Sequence changes in a minibinder against a DUF3800 domain-containing protein

The target is a DUF3800 domain-containing protein from Jiangellaceae.

Target sequence: MTWTAYVDECEAVYRGHTYSLAASLIDTTAAEEIADALRAITVPRSRKLHWYDEHKTERRTLLARTVAELAGVEHLVVVLAAAPSGTRPERRRRQCLTRLLPELCDLGVTQVIAEAREAKQNARDVQLLLGLRNQKIISGPFRLDHVPGPSTPLLAVADIAVGAVMSAYAGDPTYRDILDGKITELVI

Starting binder sequence: SPLSAVQAALYFEFLDGLFEIDDDVDEEAERRRRRGAGTEGAGEERRPGIDRLMRKYSHRMLPEMLPTLRNLIRNMLEEAAELDDARRRQ

Here is the predicted structure of the unmutated complex.
Amino acid sequence: MTWTAYVDECEAVYRGHTYSLAASLIDTTAAEEIADALRAITVPRSRKLHWYDEHKTERRTLLARTVAELAGVEHLVVVLAAAPSGTRPERRRRQCLTRLLPELCDLGVTQVIAEAREAKQNARDVQLLLGLRNQKIISGPFRLDHVPGPSTPLLAVADIAVGAVMSAYAGDPTYRDILDGKITELVI
Amino acid sequence: SPLSAVQAALYFEFLDGLFEIDDDVDEEAERRRRRGAGTEGAGEERRPGIDRLMRKYSHRMLPEMLPTLRNLIRNMLEEAAELDDARRRQ
Repeated sequence: MTWTAYVDECEAVYRGHTYSLAASLIDTTAAEEIADALRAITVPRSRKLHWYDEHKTERRTLLARTVAELAGVEHLVVVLAAAPSGTRPERRRRQCLTRLLPELCDLGVTQVIAEAREAKQNARDVQLLLGLRNQKIISGPFRLDHVPGPSTPLLAVADIAVGAVMSAYAGDPTYRDILDGKITELVI
Repeated sequence: SPLSAVQAALYFEFLDGLFEIDDDVDEEAERRRRRGAGTEGAGEERRPGIDRLMRKYSHRMLPEMLPTLRNLIRNMLEEAAELDDARRRQ
């Protein structure tokens, strides 16, 4: 059995300048069902779900419960890095990816989908994966692809996961607790 | 093996260093553009940092890793040259 992981990031400047990456492990045969469920809870004036834009408790609860109840969302892995002031976000991303990608490979993921950024940034993600292969940390079928965020609603699952975890770090565990049955946190 | 883990750590330290050099140069070039000053060749600006990085790491890595490090450097310098060419064509 093989899985696709959808990856999203969050950087919180307060509370220790925490950087995080979340991956949602998704059964690709359920991808359209998941996309439909996310569209059904997207507010009319928005073209996508984004945790940071949702300010009401009932909305965030609905987002977290939707993800918790979706059978096609197998698992959520959130990597967190506390980074000293002055460390570039790109370096923090590499640290998190170095921990995350081998974990996903070990869980049976064969494809990782990340939101595309600038071409140089995307290429650096690929170079990191090539380094993990060169060092024999990752082997077998495992690829990283970058896709446009607006065309990829499944990225919202990872966005919700990282939002819930970051909210817990800020003192409100409500949403993380809803996801407790699916979530693994890795602190680096 | 413990030696494999050490080599992997050195590889990723090198990769981080290479990207930090690239970012340092890009940030300085952006500051120059804001002041209205001209820019020089992007590859030449990176070479001193690359040379320091190679001196720091190359003797600590297995010889079979050296082609990989050289490829990383080449890719970065080719990318920088392509960006310089694009700016000159504007």

Nothing here has been measured experimentally; all structures and effects on binding are computed predictions.

The first variant combines F19L, D26A and E27D in binder helix 1, and predicted affinity falls. Leucine keeps the phenylalanine's contacts with target R94 and R124 but no longer reaches Q127, and binder L15 loses target L128. Alanine cannot form the salt bridge to target K120, while D27 still pairs with target R88. Lost packing and lost charge may both contribute. The starting design remains the incumbent, the best design so far and the parent of the next variant.

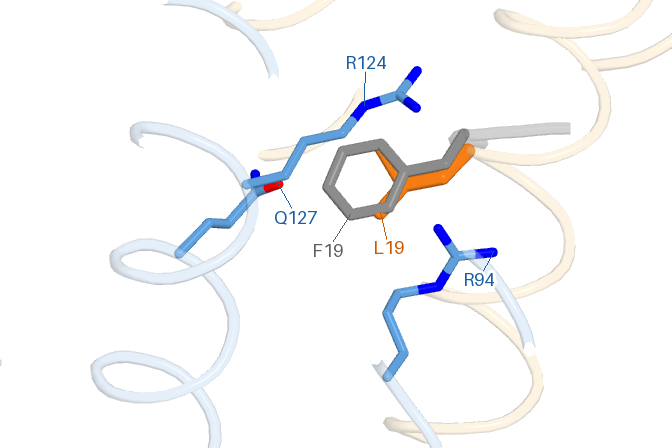
F19L beside target R94, R124 and Q127, with the old side chain gray, the new one orange and target residues blue. Throughout, dashed lines are the polar contacts of just the one model drawn; the text counts only contacts that most of the models share.

With F14V in helix 1 and T68N in helix 3, predicted affinity is much lower. In the incumbent, F14 has no steady target contact and T68 only grazes target N134. The variant cannot be placed reliably, and these sparse contacts do not explain why.

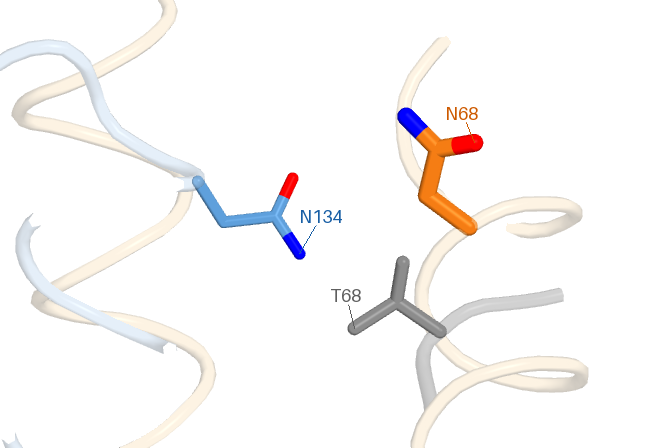
T68N near target N134, with the variant overlaid on the incumbent's pose.

F19L, E20R and D24E together are predicted to destabilize the complex greatly. No reliable binding mode emerges. Binder E20 and D24 originally form salt bridges with target R88, so an arginine at position 20 plausibly turns attraction into repulsion.

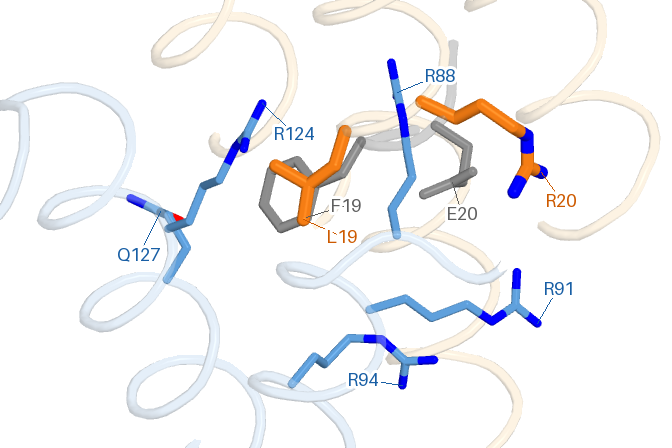
F19L and E20R among target R88, R91, R94, R124 and Q127.

The variant carrying F12P, F19V and T68I is far inferior by the score, and its placement is uncertain. Binder F12 ordinarily rests against target L128, G131, L132 and Q135. Proline removes that ring and may distort helix 1, while valine removes the ring at position 19.

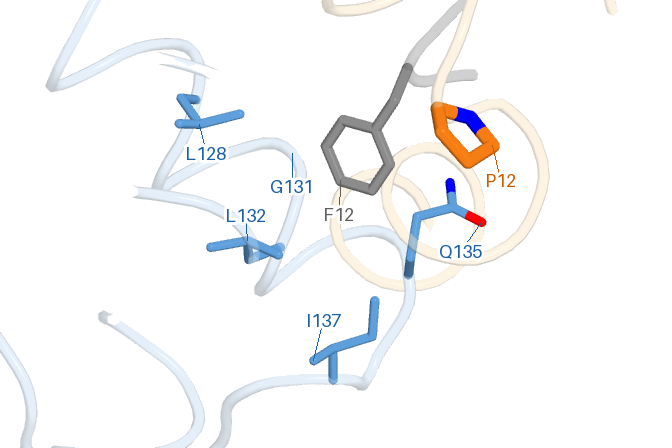
F12P overlaid on the incumbent's pose, near target L128, G131, L132 and Q135.

When D16S, F19W and E20K are combined, predicted affinity falls sharply. The model finds no dependable arrangement. Serine removes the acid that pairs with target R91 and R94, and lysine reverses the charge facing target R88, so the bulkier tryptophan cannot be judged separately.

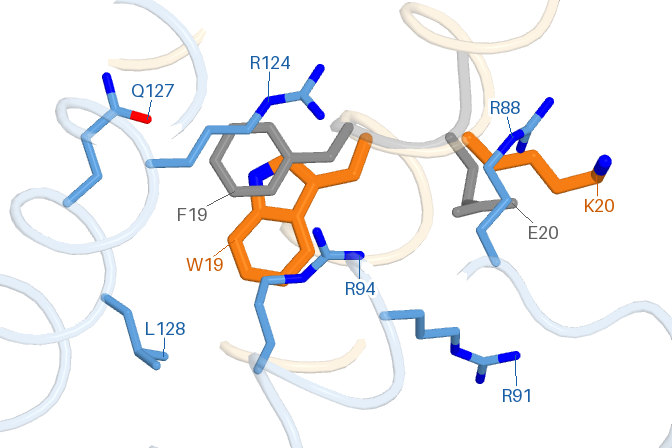
F19W and E20K overlaid on the incumbent's pose, near target R88, R91, R94 and R124.

L15M, D16S and F19P give a much lower predicted affinity, with no well-defined complex. The acid facing target R91 and R94 is again absent, and proline, which lacks a backbone amide hydrogen, probably disrupts the helix. Any effect of methionine near target L128 is obscured.

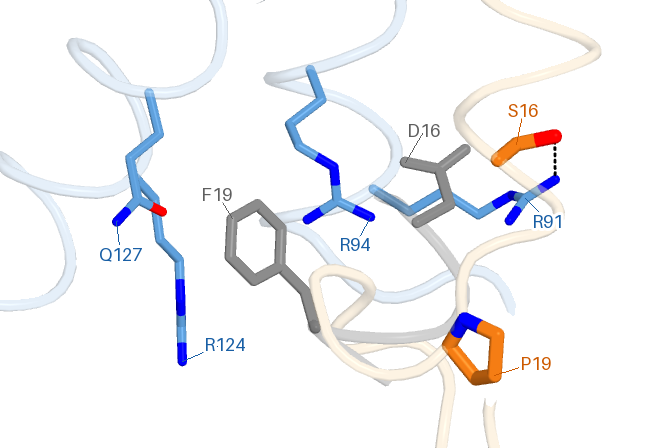
D16S and F19P beside target R91, R94, R124 and Q127.

The pair A8K and D24N, in helix 1, is inferior by the score. Lysine retains alanine's contact with target Q135, hydrogen bonds to its backbone and reaches target I137. Asparagine reduces the salt bridge with target R88 to a hydrogen bond, a loss that may outweigh those additions.

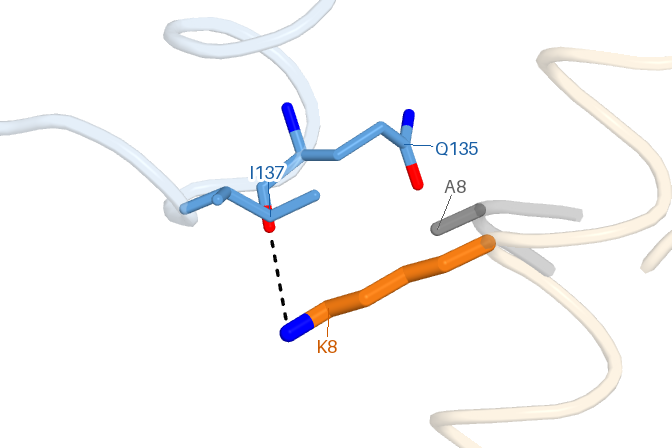
A8K beside target Q135 and I137.

For A8S, F12W and G43E, predicted affinity falls steeply. Serine hydrogen bonds to target Q135, and position 43 in helix 2 stays off the interface. Tryptophan gains target T98 but gives up Q135, while binder L15 and F19 lose target L128 and Q127, respectively. The larger ring may shift how helix 1 sits.

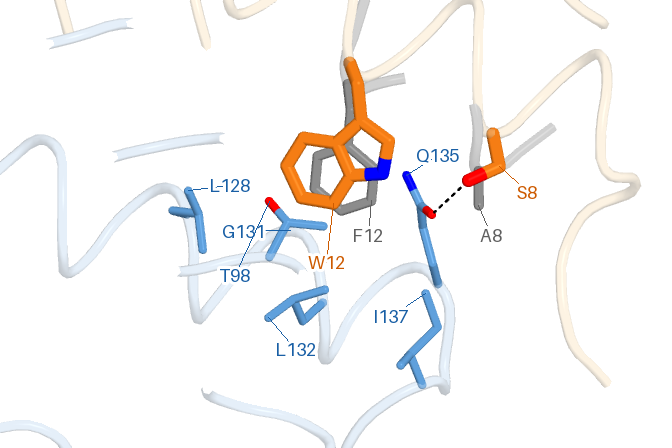
F12W and A8S among target T98, L128, G131, L132 and Q135.

Combining F19L with D24E is predicted to destabilize the complex strongly. As in the first variant, leucine misses target Q127 and binder L15 separates from target L128. E24 preserves the salt bridge with target R88, so the cost may lie in the missing ring or the longer acid rather than in charge.

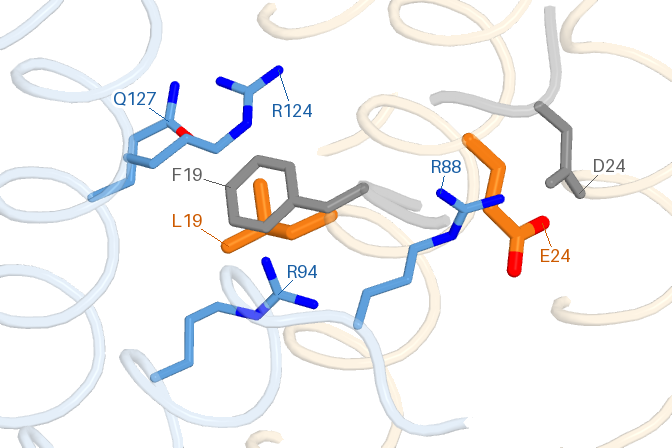
F19L and D24E beside target R88, R94, R124 and Q127.

With A8R, D23A and D24T, predicted affinity is far lower, and the binder's position is unresolved. The acids that paired with target R124 and R88 are gone, and a positive charge is added at position 8. Both shifts seem ill suited to an arginine-rich surface.

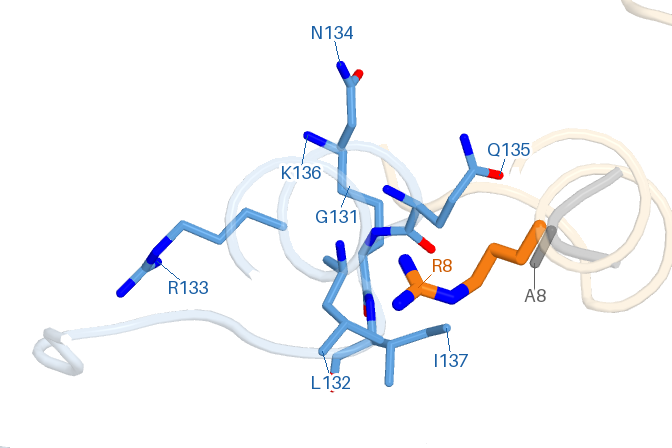
A8R overlaid on the incumbent's pose, beside target residues G131 to I137.

Q7K, F19H and D23E make a variant that is far inferior by the score. Position 7 loses a faint contact with target Q135. Histidine keeps the old ring's partners and hydrogen bonds to target Q127. E23 bridges to target R94 and R124 but approaches the like-charged E90, and binder F12 loses target G131, L132 and Q135. Repulsion and this loosened packing may both count against it.

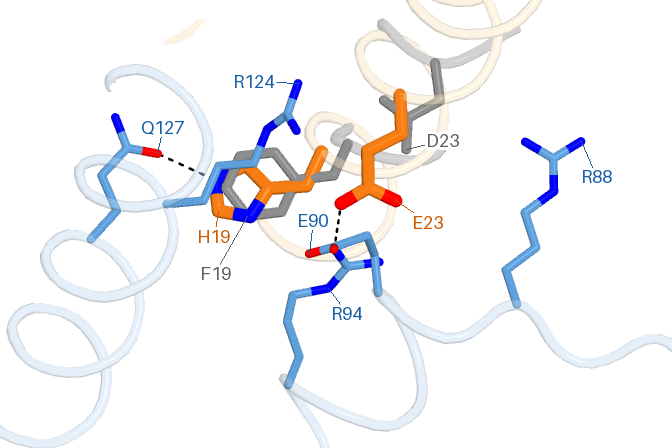
D23E and F19H among target R88, E90, R94, R124 and Q127.

After A8G, E20D, E27D and E79N, predicted affinity falls markedly. D20 pairs with target R88 and R91, but D27 now only brushes that R88, and position 79 in helix 3 remains peripheral. Glycine makes a backbone hydrogen bond to target Q135, while binder Y11 and F12 lose that residue. A more flexible helix and a shorter reach at position 27 are possible causes.

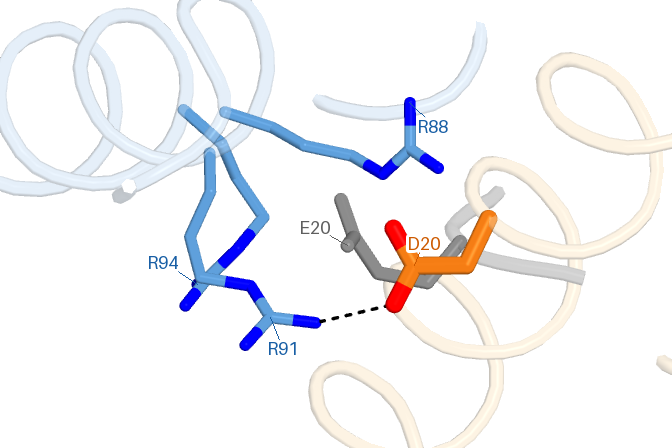
E20D beside target R88, R91 and R94.

With F19Y and G43Q, predicted affinity rises. Tyrosine lies against target R94 and R124, although the Q127 contact disappears, and position 43 still has no steady partner. A hydroxyl-bearing aromatic ring may suit these arginines, but the contacts do not establish the reason. This variant becomes the incumbent.

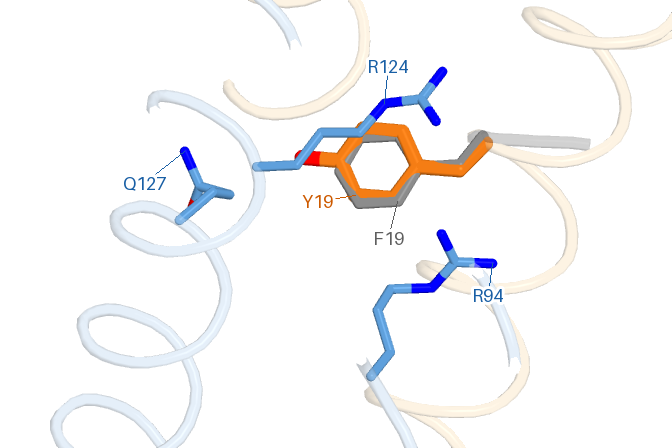
F19Y beside target R94, R124 and Q127.

L15M, E79F and L83E are predicted to stabilize the complex. Methionine maintains the contact with target L128. Where E79 merely skimmed target A123, phenylalanine covers A119, K120 and A123, and position 83, previously unengaged, forms a salt bridge with target K120. Binder N75 also meets target Q127, though binder E20 loses a bridge to target R94. Fuller use of helix 3 probably helps, with alanine methyls and the lysine's hydrocarbon stem offering the ring a nonpolar surface. All three changes are carried forward.

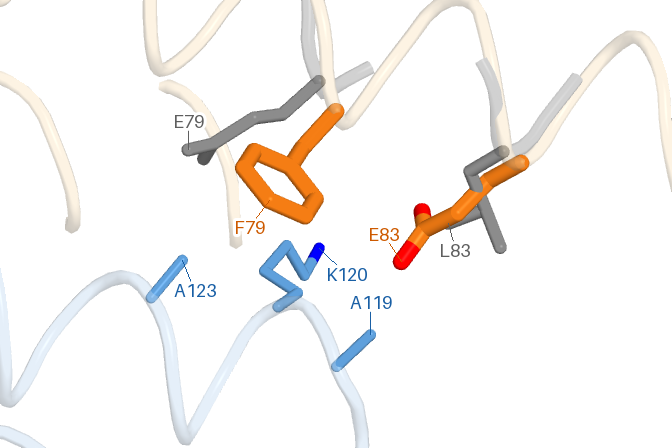
E79F and L83E beside target A119, K120 and A123.

The set F12W, Y19F, Q43E and F79E has a much lower predicted affinity. Tryptophan contacts only target T98, abandoning the patch around L128 and L132, and E79 retains just a slight touch on target A123. F19 still meets target R94 and R124, position 43 remains unengaged, and binder E20 loses its bridge to target R88. Lost packing on both helices is the likely cost.

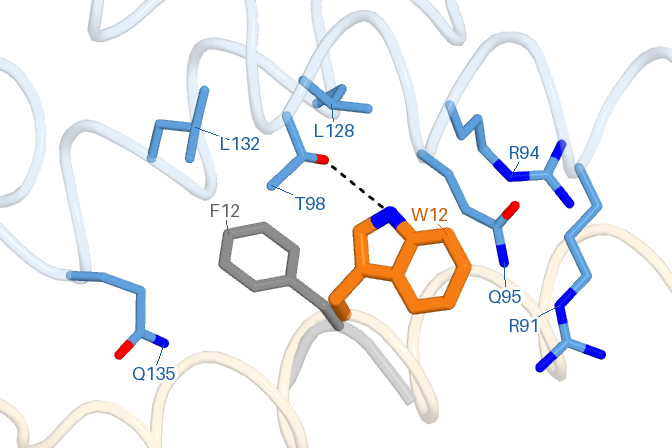
F12W among target R94, T98, L128, L132 and Q135.

A variant with M61L in a loop and M65N, T68N and L72V in helix 3 is superior by the score. M65 scarcely reached target Q135, whereas N65 hydrogen bonds to target N134 and Q135, a plausible source of the gain. N68 lightly touches the target, V72 keeps target Q127, and position 61 has no steady contact. Binder E20 regains target R94, while binder N75 and E83 lose packing. All four changes enter the incumbent, so T68N, seen earlier with F14V, is tolerated in this setting.

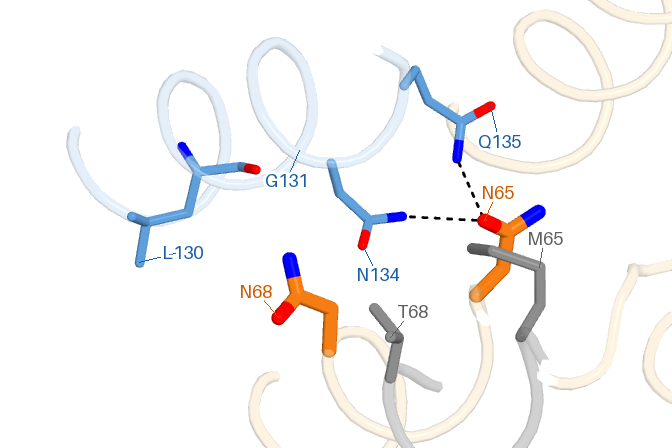
T68N and M65N beside target L130, G131, N134 and Q135.

With A8F, Y11N, N65S and F79W, predicted affinity falls far below the incumbent's. No trustworthy pose results. Asparagine removes the ring lying on target G131 and Q135, serine may be too short for the hydrogen bonds of binder N65, and larger residues at 8 and 79 may crowd their sites. These effects cannot be separated.

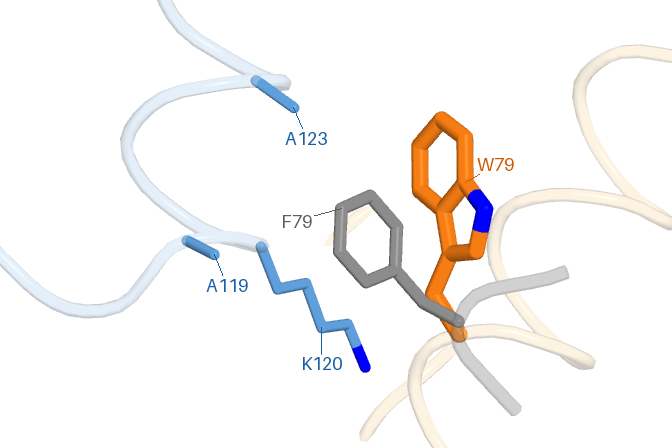
F79W overlaid on the incumbent's pose, near target A119, K120 and A123.

The best design overall carries L15M, F19Y, G43Q, M61L, M65N, T68N, L72V, E79F and L83E. Its predicted affinity is far higher than that of the starting design, and its interface is modelled with confidence.

Final binder sequence: SPLSAVQAALYFEFMDGLYEIDDDVDEEAERRRRRGAGTEGAQEERRPGIDRLMRKYSHRLLPENLPNLRNVIRNMLEFAAEEDDARRRQ

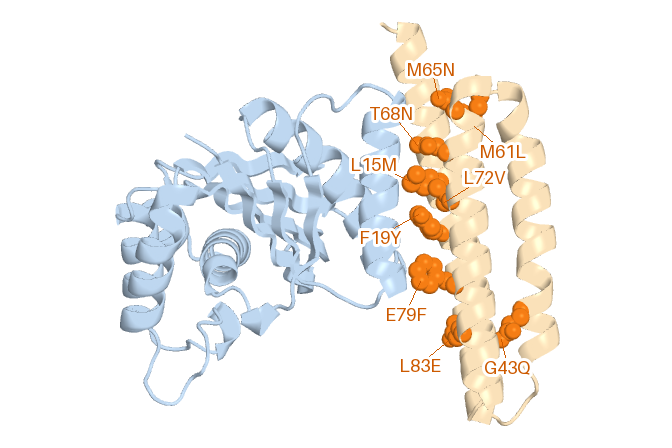
The final complex, with the target pale blue, the binder pale orange and side chains that differ from the start as orange spheres.

The predictions favor an acidic helix 1 against the target's basic surface: binder D16 with target R91 and R94, binder E20, D24 and E27 with target R88, and binder D22, D23 and D26 with target K120 or R124. They also favor tyrosine at 19 against target R94 and R124, and binder A8, Y11, F12 and M15 along the target stretch from L128 to Q135. On helix 3, the preferred combination has an amide at 65 for target N134 and Q135, an aliphatic residue at 72 for target Q127, and phenylalanine at 79 over target A119, K120 and A123.

The predictions disfavor variants that remove or reverse the helix 1 acids, put proline in that helix, enlarge position 12 to tryptophan or make position 19 aliphatic. Because every variant carries several changes, these preferences are inferences from combinations.